Scientist: The target is the ChsH2 C-terminal OB-fold domain-containing protein from Steroidobacter denitrificans.

Target sequence: MKRRHIAPDLFEETSAGPRLVGGRNKTDGRVVFPLPGGSERELYERMLLGSKGTLWGWTVQRFRPGSPPYAGAGKDDFRPFVVGFLSIPDEVIVEGYIEAEPDTLRVGQPMELTTRVFSTNADGTEVTIYAFRPTI

Starting minibinder: QKKNYQYFHFAPGMPPMALPLDEPTEQDKRLAKAILKRLEERYGKDDPRTKKARKLLKEYGLIQ

Predicted starting complex, target first:
Amino acid sequence: MKRRHIAPDLFEETSAGPRLVGGRNKTDGRVVFPLPGGSERELYERMLLGSKGTLWGWTVQRFRPGSPPYAGAGKDDFRPFVVGFLSIPDEVIVEGYIEAEPDTLRVGQPMELTTRVFSTNADGTEVTIYAFRPTI
Amino acid sequence: QKKNYQYFHFAPGMPPMALPLDEPTEQDKRLAKAILKRLEERYGKDDPRTKKARKLLKEYGLIQ
Repeated sequence: MKRRHIAPDLFEETSAGPRLVGGRNKTDGRVVFPLPGGSERELYERMLLGSKGTLWGWTVQRFRPGSPPYAGAGKDDFRPFVVGFLSIPDEVIVEGYIEAEPDTLRVGQPMELTTRVFSTNADGTEVTIYAFRPTI
Repeated sequence: QKKNYQYFHFAPGMPPMALPLDEPTEQDKRLAKAILKRLEERYGKDDPRTKKARKLLKEYGLIQ
């Protein structure tokens, strides 16, 4: 089975699970996500972020976002999804999909990084994206 | 029916996040604060991109 990340150098599989790829500013130590590309890339040292954090806030996306870059389900197959922000201690606040029923979520809830299939290409290649889920 | 959203990009390759500008929930308002915080951390408070987002979010009552 072929799998491809939705974007290069956004998250990385490790023996302990997925990790987000961020950057630490070489001058002031500020942590950012994602790791900036292009001319800004050299300002940052590549680093793997912590895989756990707390839920800052979320919203339910009830309508299909405009394309691009949205490549999920088509207009007739769209399902609402939850997007939120996690605070990763001493690093950064990050946004992503939340794999939980919105009615069960609370501010400050412990969350952990996971991955999911975002879409499947016509050739059967699964496109994966990072997501967050409540820590059990 | 009128749909009024502001879109923000999360990360390369991610779909944009649609933040409702009309009748936002309290969670939407918290998310707007997180969006502004990320812009401030990434670009600084005085960067035009950060200022533009702050002005828009204030105009729609998503932040104070």

Colleague: All the structures and binding effects we discuss are computed predictions, not laboratory measurements.

Scientist: What does K58R do? This lysine, in the binder's second helix, has no steady contact with the target.

Colleague: Predicted binding is about the same, so the starting design remains our template, the best design so far. Arginine makes no lasting contact either, which probably explains why the swap matters so little.

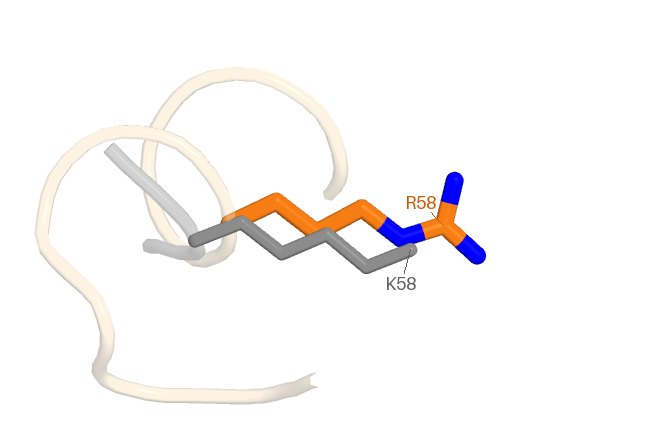
Binder mutation K58R, with the old side chain gray and the new one orange; target residues, blue in close-ups, are too distant to appear here. Each close-up shows one of several predicted models, with close polar atoms joined by dashes; the text goes by what most predictions agree on, which may be fewer bonds.

Scientist: And R38K, in the first helix? The arginine hydrogen-bonds to the backbone of target F33 and I93, lies against F85 and I93, and forms a salt bridge with E95.

Colleague: That mutant is predicted to bind much more weakly, and it has no reliable placement on the target. Lysine keeps the charge, so this template may depend on arginine's reach or its broader hydrogen-bonding group.

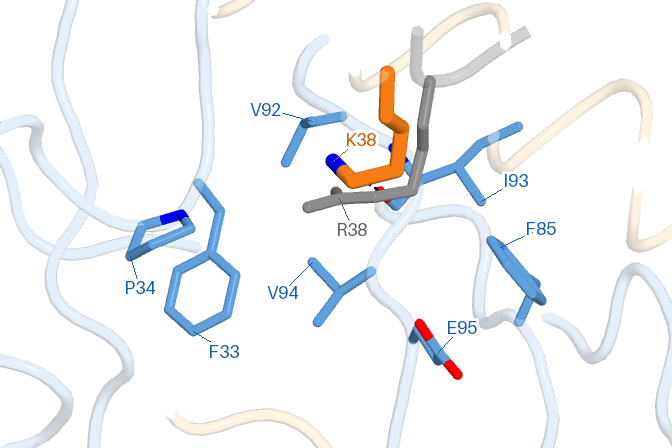
Binder mutation R38K with target F33, F85, I93 and E95.

Scientist: What about P16V with A18V? Binder loop residue P16 has no steady partner, and A18, in the second strand, only grazes target Q61.

Colleague: Predicted binding is far weaker, with no trustworthy pose. Losing proline could loosen the loop, or valine could crowd the strand, but the two effects can't be separated.

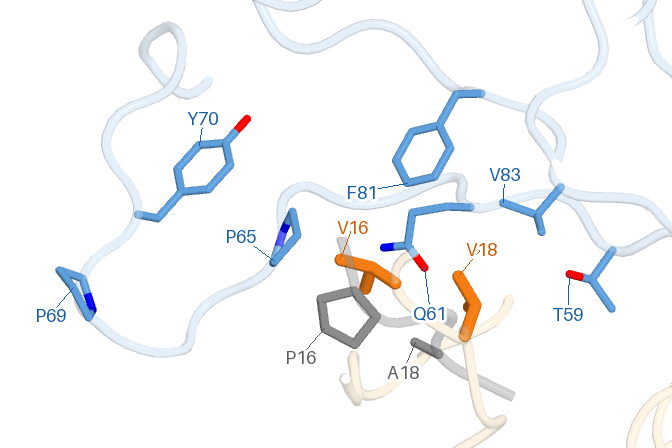
Binder mutations P16V and A18V with target T59, Q61, F81 and V83.

Scientist: Suppose binder R38, the salt-bridge partner of target E95, becomes glutamate. How does R38E fare?

Colleague: It is predicted to bind far more weakly, and its position is uncertain. Reversing the charge likely turns attraction to E95 into repulsion, and a carboxylate cannot donate hydrogen bonds to the target's backbone.

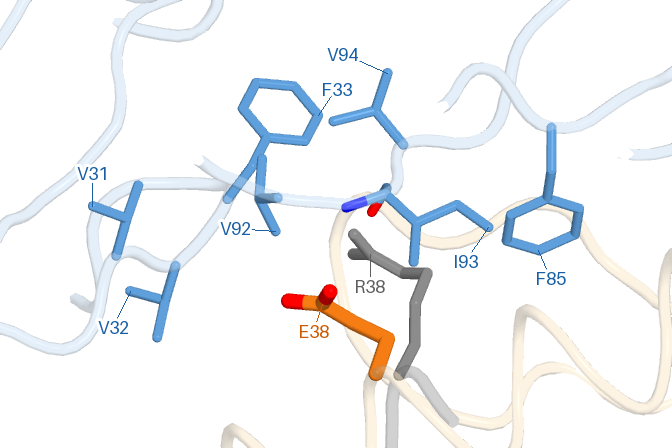
Binder mutation R38E, laid onto the template's pose, with target F33, F85 and I93.

Scientist: P15Y replaces a binder loop proline that rests against target Y97. What happens?

Colleague: Predicted binding is weaker, and no dependable new contacts emerge. The site may prefer proline's compact ring and constrained backbone to a large aromatic group.

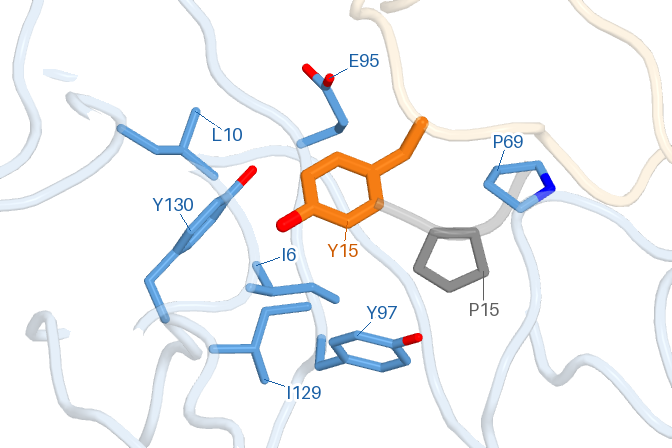
Binder mutation P15Y, laid onto the template's pose, with target E95, Y97, I129 and Y130.

Scientist: How about P12A together with A18V? In the binder's loop, P12 touches target A7 and L10, while A18 has that faint contact with target Q61.

Colleague: This mutant is predicted to bind much more weakly, without a clear pose. Both pairs containing A18V do badly, which casts suspicion on the valine, but each also removes a proline.

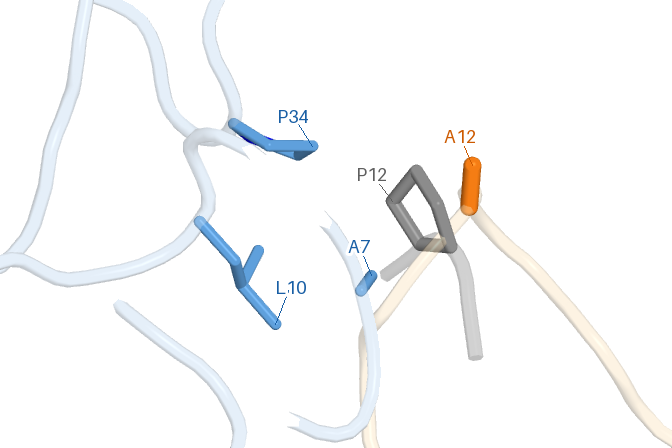
Binder mutation P12A with target A7, L10 and P34.

Scientist: Take M14L with Q27A. The binder's loop methionine contacts target G96, Y97, I129 and Y130, and Q27, in the first helix, leans on target W58.

Colleague: Predicted binding is far weaker, and the complex is poorly defined. Alanine may give up the tryptophan contact, or branched leucine may fit badly where flexible methionine lies. Either or both could be responsible.

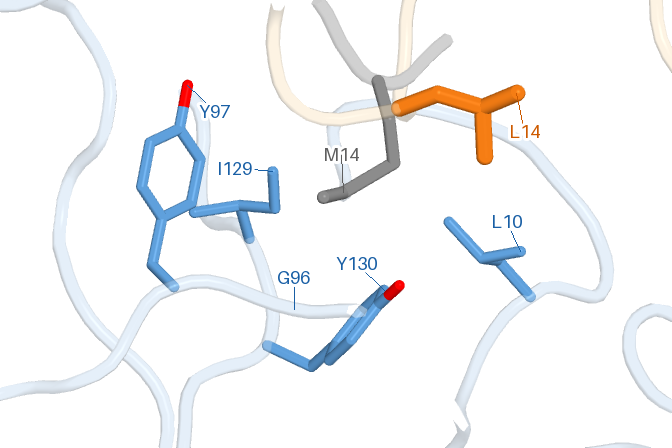
Binder mutation M14L with target G96, Y97, I129 and Y130.

Scientist: What does I35M do? That isoleucine in the binder's first helix sits against target F85.

Colleague: The mutant is predicted to bind more weakly and cannot be placed with confidence. Both side chains are hydrophobic, so shape probably matters: the stiffer, branched isoleucine may meet the aromatic ring better.

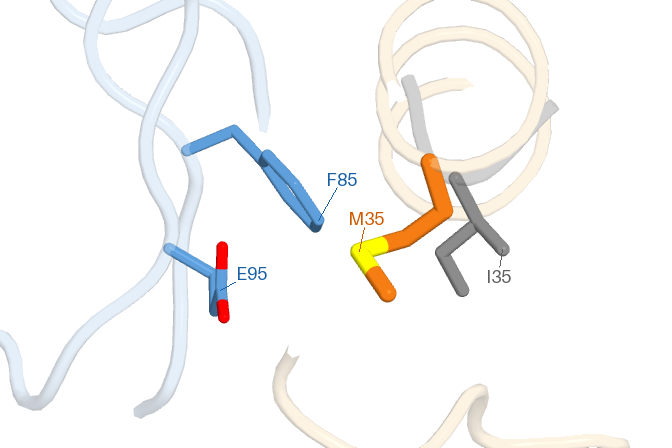
Binder mutation I35M, laid onto the template's pose, with target F85 and E95.

Scientist: And H9Q with E41A? Binder loop residue H9 has no steady contact, and E41, in the first helix, hydrogen-bonds through its backbone to target R30.

Colleague: This one is predicted to bind more tightly and becomes the template. Q9 just brushes target P69, and A41 keeps the backbone bond, which needs no glutamate side chain. Binder K37 loses its contact with target I93. These contacts don't explain the gain, and neither mutation can take the credit alone.

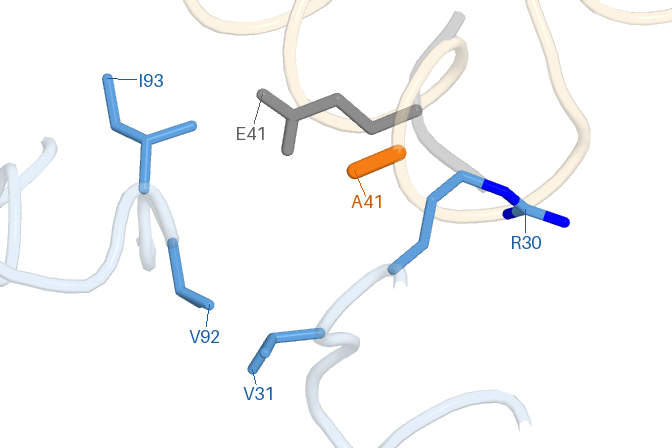
Binder mutation E41A with target R30, V31, V92 and I93.

Scientist: What about R30K, at the binder's own R30? From the first helix, it packs against target W56 and V107, with hydrogen bonds from its backbone to W56 and from its side chain to the W56 backbone.

Colleague: Predicted binding is much weaker, with no reliable pose. Charge alone seems insufficient here. Arginine's flat guanidinium group may combine packing and hydrogen bonding in a way lysine can't.

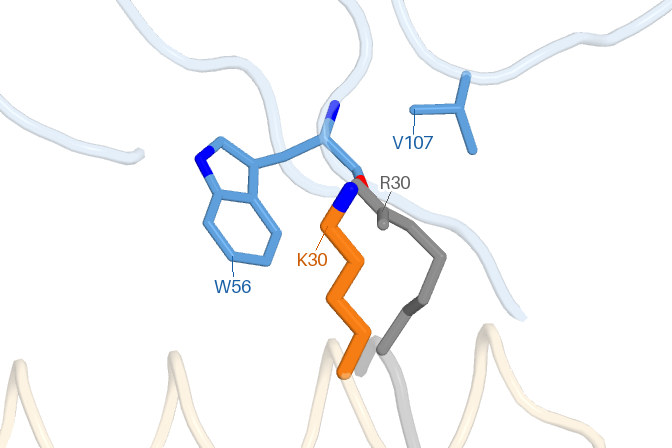
Binder mutation R30K with target W56 and V107.

Scientist: Its neighbor L31 nestles against target G57, W58, T59 and F85. How does L31A fare?

Colleague: It is predicted to bind far more weakly, and no convincing complex forms. Alanine's methyl group probably leaves a gap where leucine covers the target's strands.

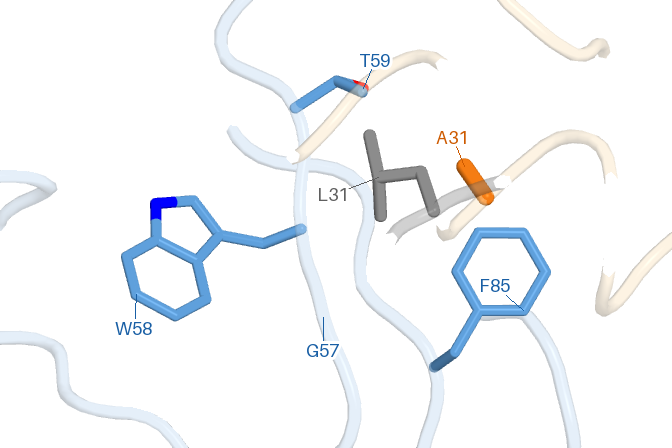
Binder mutation L31A with target G57, W58, T59 and F85.

Scientist: M14G removes the binder side chain that touches target G96, Y97, I129 and Y130. What follows?

Colleague: Predicted binding is stronger, so M14G joins the template. Glycine only skims Y97 and Y130, but binder P15 now meets target E95 and G96 and leaves F81, while binder P12 loses target A7. Removing bulk or freeing the backbone may let the loop settle differently, which the earlier leucine would be unlikely to allow.

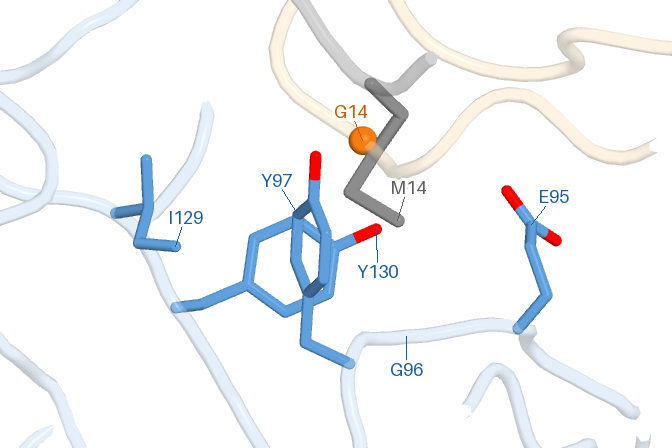
Binder mutation M14G with target G96, Y97, I129 and Y130.

Scientist: How about P16E with E40P? Binder P16 now rests on target F81, and binder E40, in the first helix, lightly touches target R30.

Colleague: The pair is predicted to bind much more weakly, with its placement unresolved. Proline could disrupt the helix, and glutamate is a poor partner for a phenylalanine ring, but their shares are unknown.

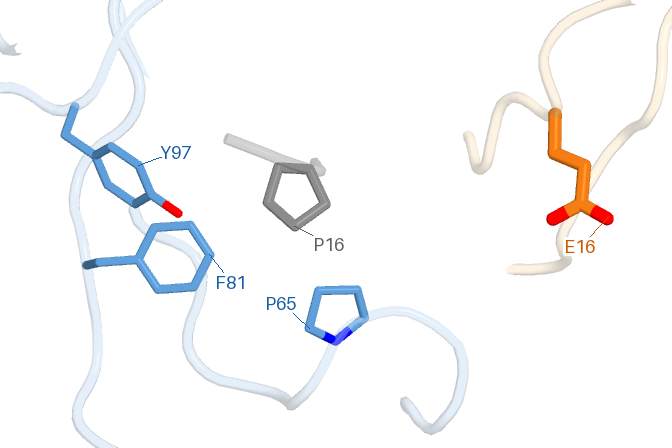
Binder mutation P16E, laid onto the template's pose, with target P65, F81 and Y97.

Scientist: What does R38K do on the current template? Here the arginine packs against target F33 and I93, hydrogen-bonds to their backbones and pairs with E95.

Colleague: It is predicted to bind more tightly, and the mutation is carried forward. Lysine keeps those hydrogen bonds and the salt bridge, and lies against target F85 and I93. Binder A34 and K37 pick up contacts with I93, and the backbone bond to target R30 passes from binder A41 to binder E40.

Scientist: Why does the same mutation go the other way on the starting design?

Colleague: The templates differ by H9Q, E41A and M14G, which may let the helix sit where a shorter side chain reaches the same partners. We can't tell which matters, but an outcome on one template clearly needn't hold on another.

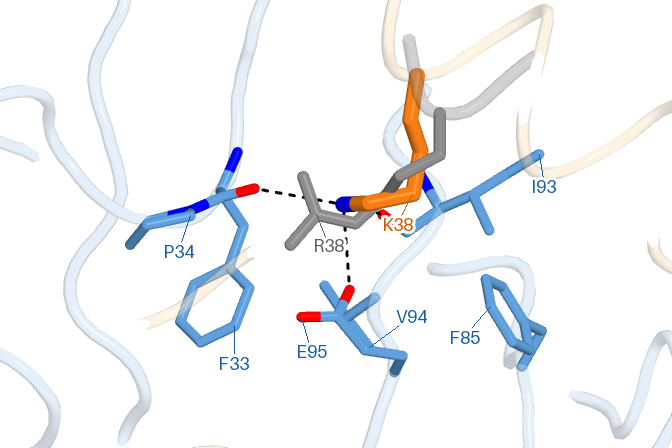
Binder mutation R38K with target F33, F85, I93 and E95.

Scientist: And Y7S with Q27L? Y7, in the binder's first strand, lies against target P65 and P68. Binder Q27 touches target W58 and hydrogen-bonds to its backbone.

Colleague: Predicted binding is far weaker. The binder shifts, neither new residue holds a steady contact, and binder K37 loses target I93. Serine lacks a ring to cover the prolines, and leucine's side chain cannot hydrogen-bond, so either could contribute.

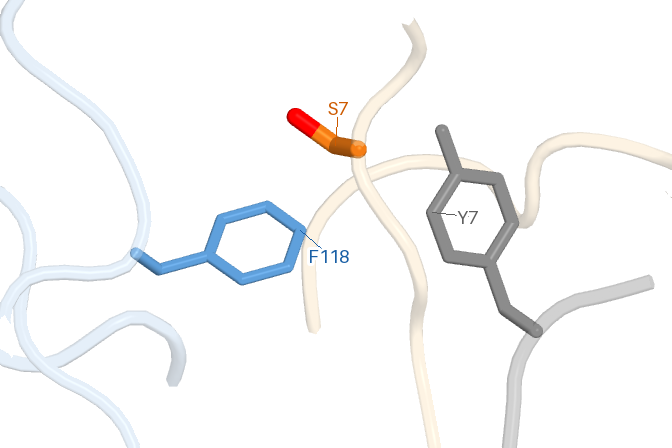
Binder mutation Y7S, with the old binder laid onto the new pose and target F118 drawn.

Scientist: What about P15V? That binder proline now contacts target V83, G96 and Y97.

Colleague: The mutant is predicted to bind much more weakly, with no dependable pose. Since neither tyrosine nor the similarly sized valine substitutes well, proline's ring and its hold on the loop's shape probably matter more than hydrophobicity.

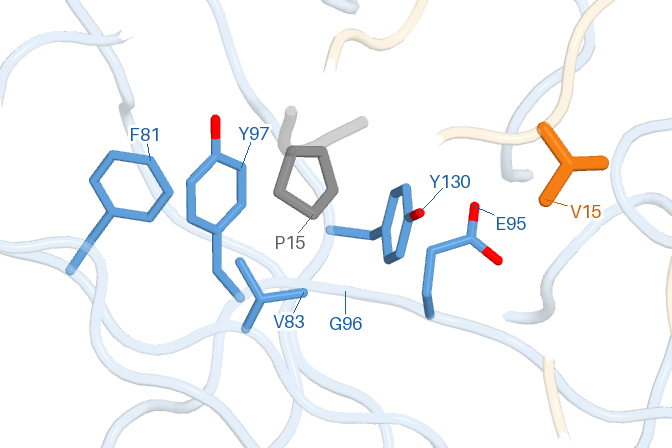
Binder mutation P15V, laid onto the template's pose, with target V83, G96 and Y97.

Scientist: Which design comes out best overall?

Colleague: The one carrying H9Q, M14G, R38K and E41A. It is predicted to bind far more tightly than the start, with a confidently modelled interface.

Its sequence is: QKKNYQYFQFAPGGPPMALPLDEPTEQDKRLAKAILKKLEARYGKDDPRTKKARKLLKEYGLIQ

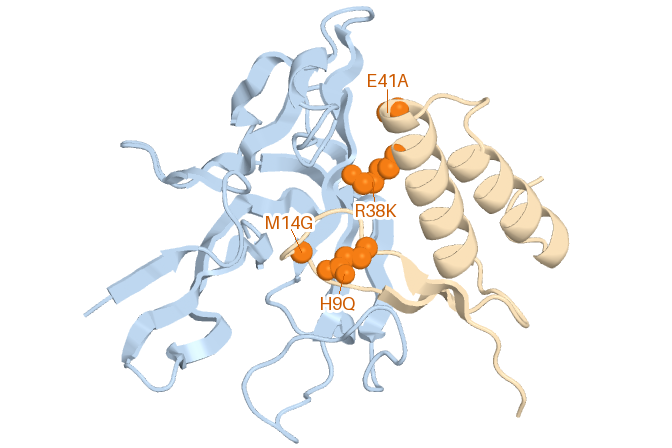
The whole final complex, with the target pale blue, the binder pale orange and the side chains that differ from the start as orange spheres.

Scientist: So what does this target want from a binder?

Colleague: The predictions favor hydrophobic cover over the target's strands, centered on F85, which binder F10, M17, L31, A34 and I35 all touch. Leucine is preferred to alanine at 31, and isoleucine to methionine at 35.

Around that patch, they favor polar anchors. Binder position 30 prefers arginine beside target W56. Position 38 wants a positive hydrogen-bond donor for target E95 and the backbone of F33 and I93, with arginine or lysine preferred depending on the rest of the binder. Binder R42 also pairs with target E40, though no mutant tests it. In the binder's loop, they favor glycine at 14 and proline at 15, against target G96 and Y97.

They argue against a negative charge at binder position 38, lysine at 30, shrinking L31 or replacing P15. It also looks prudent to keep binder Y7, P12, P16, A18 and Q27, and to avoid proline at position 40 of its helix, though that evidence comes only from paired mutations.